Side-chain replacements in a minibinder against a putative N-acetyltransferase

The target was a putative N-acetyltransferase from Piroplasmida.

Target sequence: MIYSRRANIYDLVSLSDCNLVNVIENYQMKYYFYHLLSWPHLTNITTNNRGRVCGYSMSKLEEDKNKSGHVTAVGVLRSFRNLGIATKVIKQTHNAMNKVYDCDCTYLYVRVTNWAAYSLYKYLGYFVDEVSKEYFHDKEDAYSMKLIFKNNL

Starting binder sequence: MSVSERIKKKARRLLELAEKKGDEELTEKAREVLKLVEEYDGEDMELIEKALERALEAFYEDREFVEQVLAMLILFINELKRKQEEENQ

Computed backbone of the complex, before any changes:
Amino acid sequence: MIYSRRANIYDLVSLSDCNLVNVIENYQMKYYFYHLLSWPHLTNITTNNRGRVCGYSMSKLEEDKNKSGHVTAVGVLRSFRNLGIATKVIKQTHNAMNKVYDCDCTYLYVRVTNWAAYSLYKYLGYFVDEVSKEYFHDKEDAYSMKLIFKNNL
Amino acid sequence: MSVSERIKKKARRLLELAEKKGDEELTEKAREVLKLVEEYDGEDMELIEKALERALEAFYEDREFVEQVLAMLILFINELKRKQEEENQ
Repeated sequence: MIYSRRANIYDLVSLSDCNLVNVIENYQMKYYFYHLLSWPHLTNITTNNRGRVCGYSMSKLEEDKNKSGHVTAVGVLRSFRNLGIATKVIKQTHNAMNKVYDCDCTYLYVRVTNWAAYSLYKYLGYFVDEVSKEYFHDKEDAYSMKLIFKNNL
Repeated sequence: MSVSERIKKKARRLLELAEKKGDEELTEKAREVLKLVEEYDGEDMELIEKALERALEAFYEDREFVEQVLAMLILFINELKRKQEEENQ
């Protein structure tokens, strides 16, 4: 059984084991701190029934884009992959973007070679908005993918 | 006013609020944060200030958040002091 909650400071030690889409695998404490300070509802984790962290999602708001979120990191512990953990934590984050921060959409970047992440985001309803050339440190291209949140009309 | 002076002022204000509220756990954490910021002058002072500002803004609205920010400041400033001491050897 998998449980979802807002991350806290003590979860930092467990985040390095979660890796699905994560250009920041060697994240420093201050990057996490900045996210928690700025958007406390946009960093979420999942735990098993023993309290072990199985997955996480970290997101922010885009200052330059009106009512837009940005998924910055998603990770799932290797032994818990393909159990819907990434979907669960990402959907919790989307709900917070829409309901707490009044976002209408969100973006993320995924390596063009990362088929698993690309397929996950397509399943969740993202579409490719553009290709960002040489986006990553190793000069690999990224898909910029966008999800538009449904309104209750 | 220097960033260090602003940080100390904000930390003192948080301690004052926690004491007035009678919240023993927040008071102890705020006291430790004040001690640490009085001792520390180095990198990431702007992030420390931002954290204190957010804790002050949320003080009466989100106790759990304020407690987490204070706990995080204690861990963060102690790590910064440790790194600073290593660089000075």

All structures, and all judgments of whether binding rose, fell or held, were computed rather than measured.

The first mutant, A51F, replaced an alanine on binder helix 3 that lay against target F33 and L37. Computationally, it bound far less well than the starting design, which remained the baseline. No reliable pose emerged, so the reason is uncertain, but a phenyl ring probably did not fit where a methyl group had been.

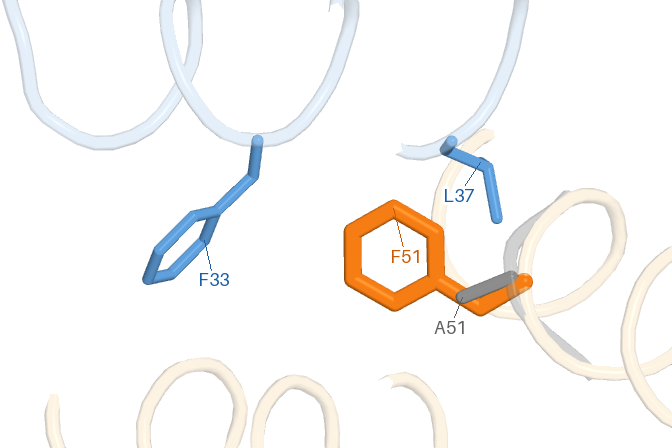
A51F, with the old side chain in gray, the new one in orange and target F33 and L37 in blue. The close-ups each come from a single predicted structure, whose polar contacts are dashed; a bond that most other predictions lack is treated as absent in the text.

On helix 4, F65Y added a hydroxyl to a ring resting on target L37 and P40. This mutant was predicted to show stronger binding and became the baseline. The tyrosine kept those contacts and hydrogen-bonded to the backbone of target L37, which likely explained the gain. Binder L75 also picked up target Y10.

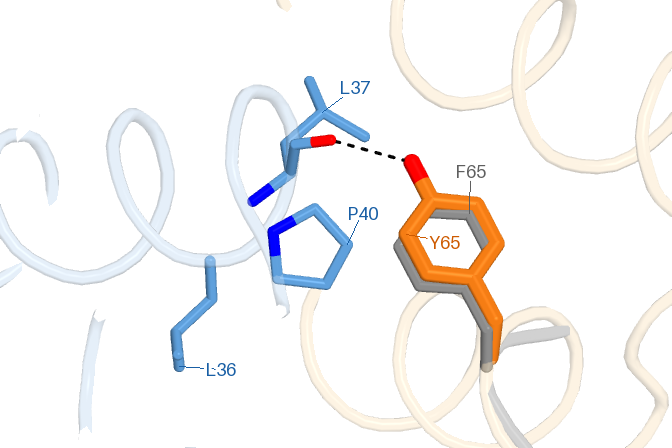
F65Y with target L36, L37 and P40.

L73I changed a helix 4 leucine that touched target F33. The replacement was expected to leave the binder about as able to bind as the baseline, and was not kept. Isoleucine only grazed the target ring, suggesting that close contact here mattered little.

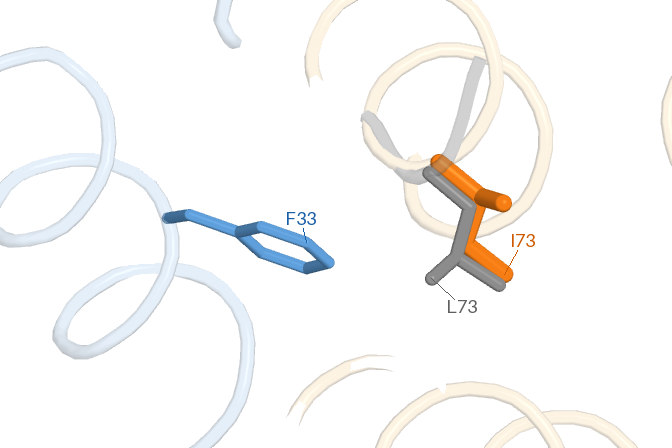
L73I beside target F33.

L73Y put an aromatic ring at the same position, next to target F33. As a variant of the baseline, it was modelled as a far weaker binder. The complex could not be placed with confidence; perhaps a site that accepted either leucine or isoleucine had no room for tyrosine.

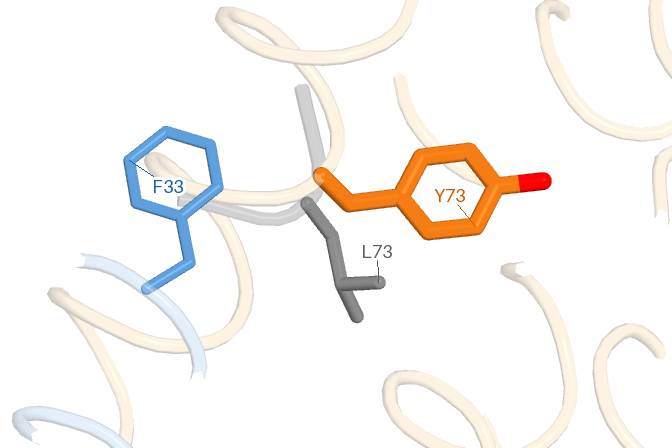
L73Y beside target F33.

D44E lengthened a binder loop residue that lay against target K30 and formed a salt bridge with it. Built into the baseline, it roughly preserved predicted binding and was not adopted. Glutamate made the same interactions, though binder L47 lost touch with the lysine. The charge seemed to matter more than the reach.

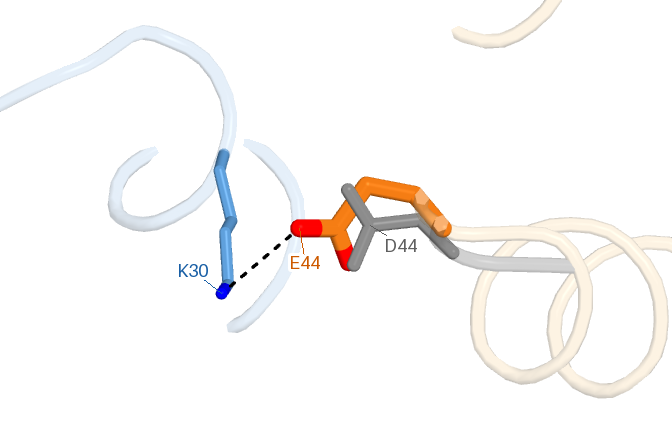
D44E with target K30.

Q68N shortened a helix 4 glutamine that contacted target N8. In the calculations, this mutant bound better than the baseline and took its place. Asparagine kept that contact and hydrogen-bonded to the backbone of target I9, as glutamine had in the starting model but not after F65Y. Binder D62 gained a salt bridge to target R6, and binder A71 met target Y10. The shorter amide may have let the helix settle closer.

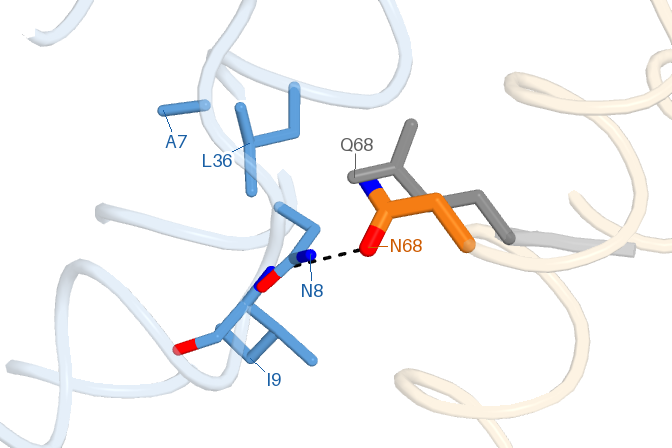
Q68N among target A7, N8, I9 and L36.

D44E was then tried on this baseline, where the aspartate held target K30 by a salt bridge alone. Binding was expected to be on par with the baseline, so aspartate stayed. Glutamate retained the bridge and also leaned on the lysine, apparently to little benefit.

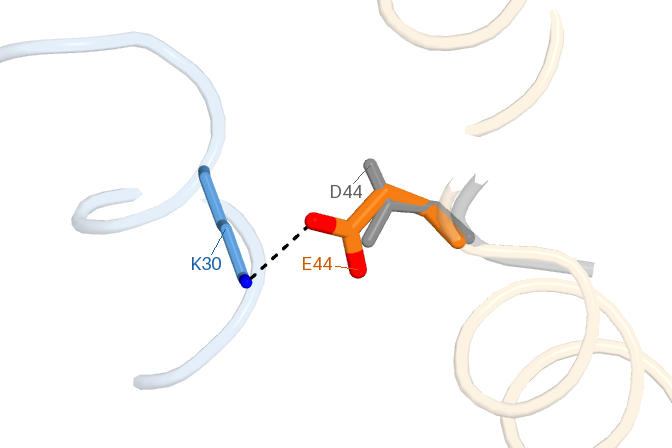
D44E next to target K30.

M72G removed a helix 4 side chain nestled among target I9, F33 and L36. The prediction left the binder about as able to bind as before, and methionine was retained. Glycine scarcely reached target I9 and F33, and binder L47 lost target F33. The contacts do not explain why this cost so little.

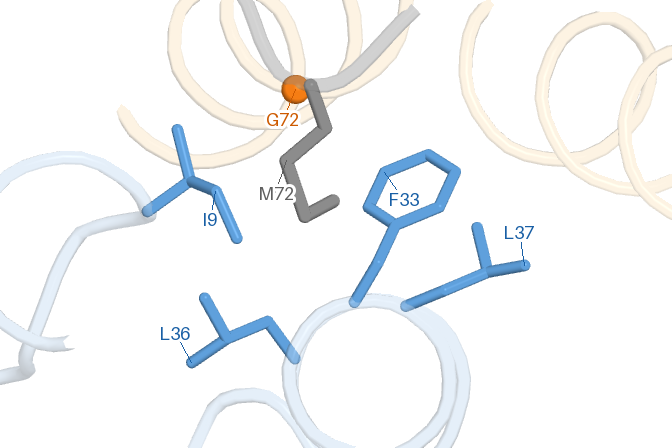
M72G with target I9, F33, L36 and L37.

Y65I replaced the binder tyrosine that covered target L37 and P40 and bonded to the L37 backbone. Relative to the baseline, it was computed to be a much weaker binder. Isoleucine touched only target P40, and binder V69 also came away from target L37. Losing both the ring and its hydrogen bond probably undid the hold on that leucine.

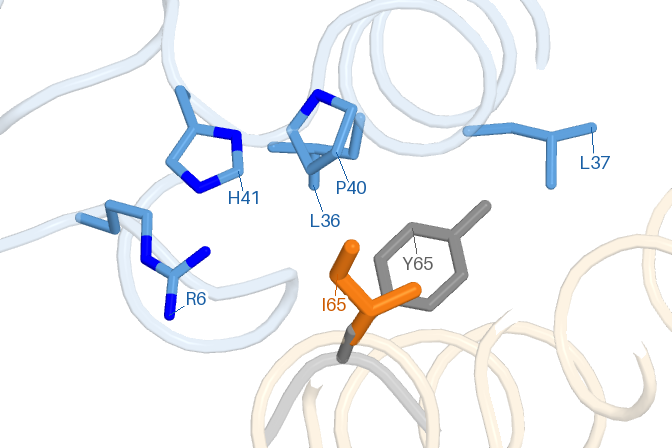
Y65I with target R6, L36, L37, P40 and H41.

A51L put leucine in place of the helix 3 alanine facing target F33 and L37. Introduced into the baseline, it loosened predicted binding. Leucine kept both contacts and binder M72 gained target L37, but binder L73 lost target F33. Together with A51F, this suggested a tight space where the penalty grew with bulk.

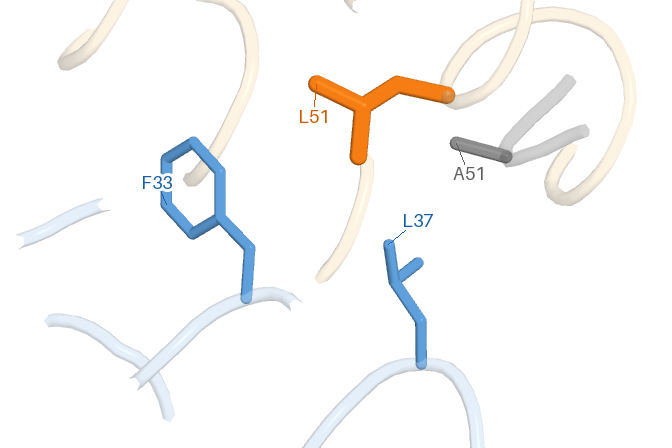
A51L against target F33 and L37.

L47F changed a helix 3 leucine lying on target K30 and F33. Computationally, its binding compared favorably with the baseline, and it was carried forward. Phenylalanine held those contacts and extended to target Y34 and L37, while binder E79 met target M29. The broad ring likely covered this largely hydrophobic surface more fully.

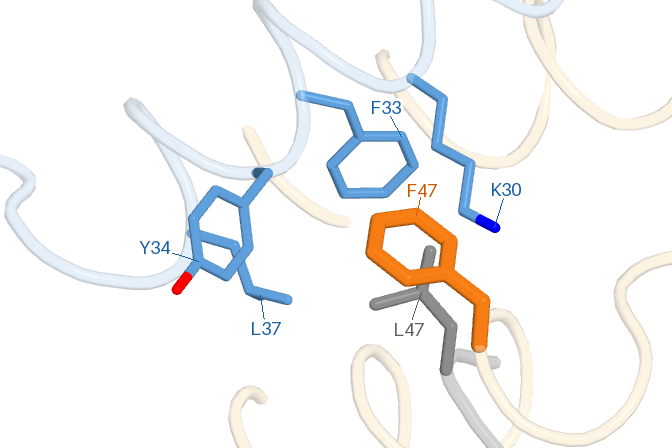
L47F with target K30, F33, Y34 and L37.

A71F enlarged a helix 4 alanine that touched target Y10. The mutant was predicted to show weaker binding than the baseline. The ring reached target I9 as well as Y10, but binder D44 no longer packed against target K30, nor binder E79 against target M29. Local bulk may have shifted the binder at the expense of contacts elsewhere.

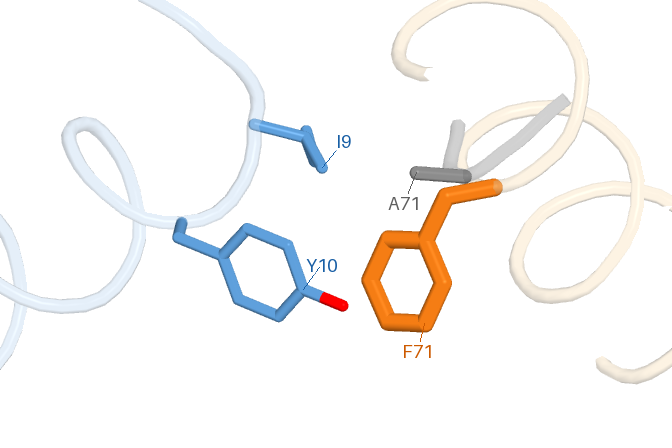
A71F beside target I9 and Y10.

E64N neutralized a helix 4 glutamate that formed a salt bridge with target R6. It was expected to leave binding about as it was, and the baseline stood. Asparagine hardly met the arginine. The bridge may have been worth little, as is common for ion pairs open to water.

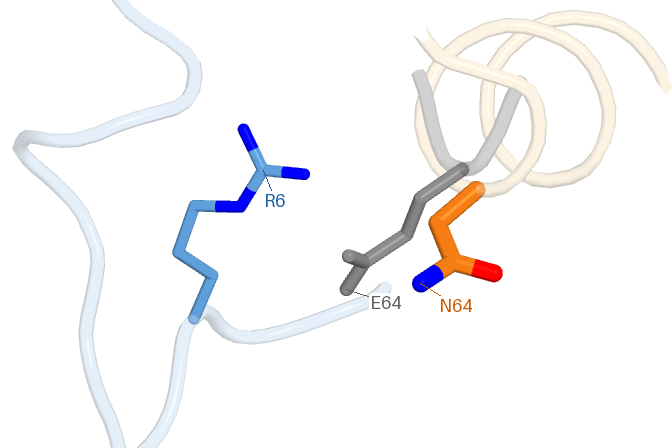
E64N with target R6.

N68L replaced the binder asparagine that touched target N8 and bonded to the backbone of target I9. As a variant of the baseline, it was a far weaker binder in the model. Leucine contacted target N8, I9 and L36 but could not make the hydrogen bond, and binder E64 lost its bridge to target R6. Nonpolar contact seemed a poor substitute for a well-placed amide.

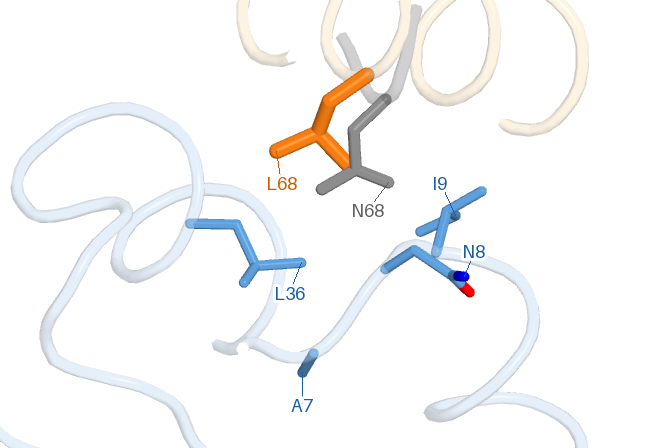
N68L among target A7, N8, I9 and L36.

Y65W put a larger ring where the binder tyrosine lay on target L37 and P40 and bonded to the L37 backbone. Placed in the baseline, it weakened computed binding. Tryptophan kept the packing but bonded to the backbone of target L36 instead, and binder V69 lost target L37. The indole probably fitted the site less neatly than the phenol.

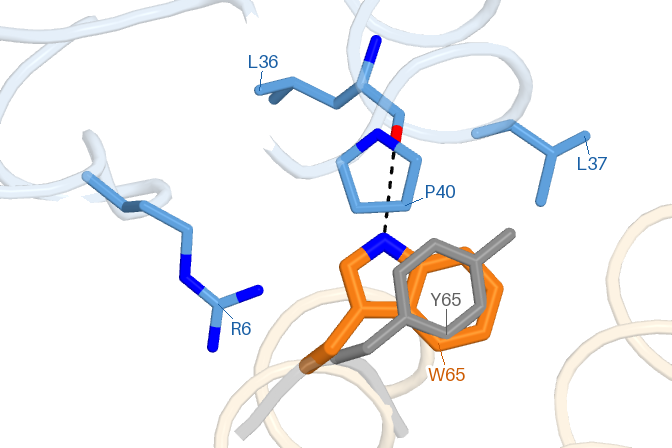
Y65W with target R6, L36, L37 and P40.

M72S put a small polar residue in place of the binder methionine contacting target I9, F33 and L36. By calculation, it bound comparably to the baseline and was not kept. Serine still touched target I9 and F33, while binder V69 gained target F33 and binder L75 gained target M29. Neighbors may have compensated, though the glycine result also suggested that methionine was dispensable.

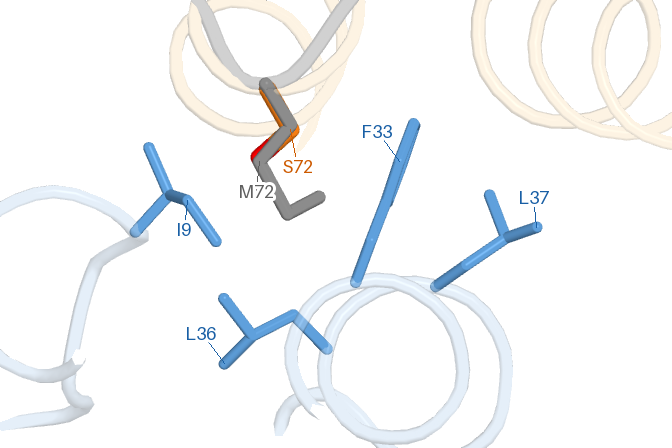
M72S with target I9, F33, L36 and L37.

E64Q exchanged the binder glutamate paired with target R6 for an amide of the same length. Predicted binding was on par with the baseline, which stayed unchanged. Glutamine only brushed the arginine, supporting the inference from E64N that this bridge contributed little.

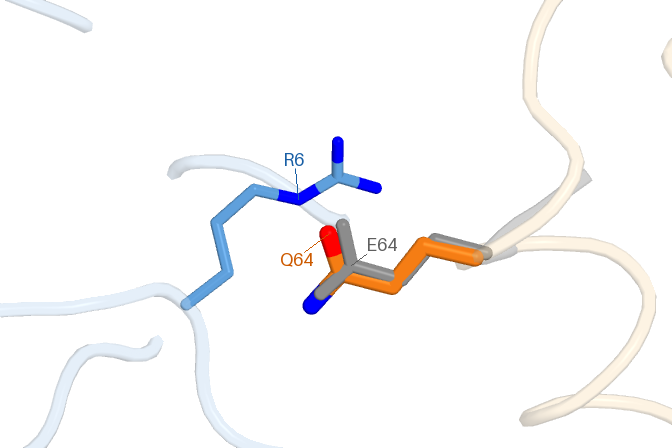
E64Q with target R6.

F47Y added a hydroxyl to the binder ring spanning target K30, F33, Y34 and L37. It was predicted to leave the binder less able to bind than the baseline. Tyrosine stayed on target F33 and hydrogen-bonded to the backbone of target Y34 but gave up its other packing, and binder E79 lost target M29. Satisfying the hydroxyl may have drawn the ring out of position.

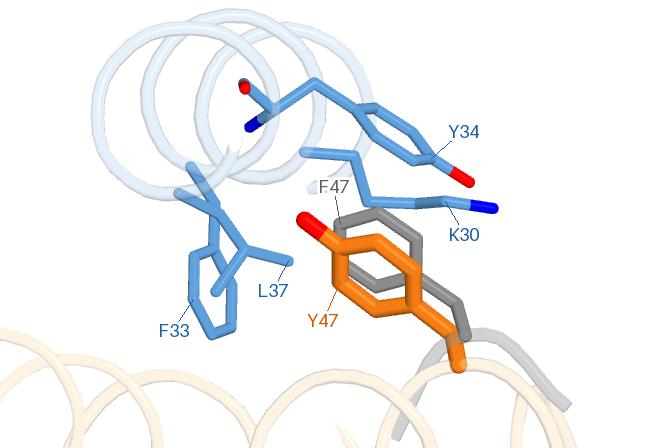
F47Y with target K30, F33, Y34 and L37.

The best design overall carried L47F, F65Y and Q68N. It was predicted to bind far better than the starting design, and its interface was modelled with confidence.

Final binder sequence: MSVSERIKKKARRLLELAEKKGDEELTEKAREVLKLVEEYDGEDMEFIEKALERALEAFYEDREYVENVLAMLILFINELKRKQEEENQ

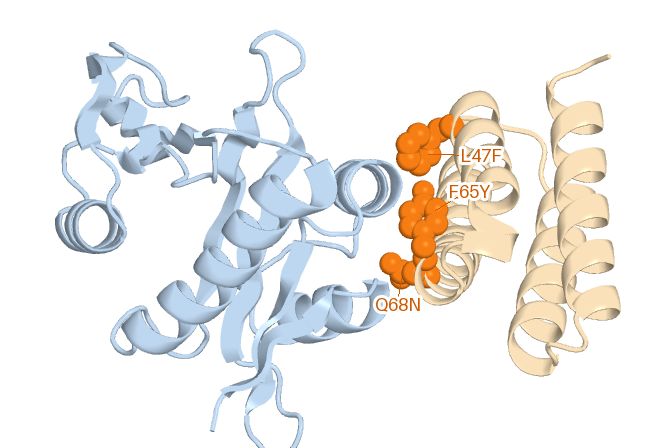
The final complex, with the target in pale blue, the binder in pale orange and the side chains that differ from the start as orange spheres.

The predictions favored a binder whose helices 3 and 4 covered the hydrophobic surface around target F33 and L37 and hydrogen-bonded to the nearby backbone. On the binder, that meant phenylalanine at 47 to span the patch, tyrosine at 65 to lie on target P40 and bond to target L37, and asparagine at 68 to bond to target I9. Binder R54, V69, L75 and F76 also lined the interface, but were never varied.

Other binder positions were more forgiving. Either acid served at 44 opposite target K30, position 64 did not need its charge, 72 tolerated small residues, and 73 accepted isoleucine. The predictions argued against enlarging the binder alanines at 51 and 71, and against tyrosine at 47 or 73, isoleucine or tryptophan at 65, and leucine at 68. In these models, a new local contact tended not to pay when established contacts were lost along with it.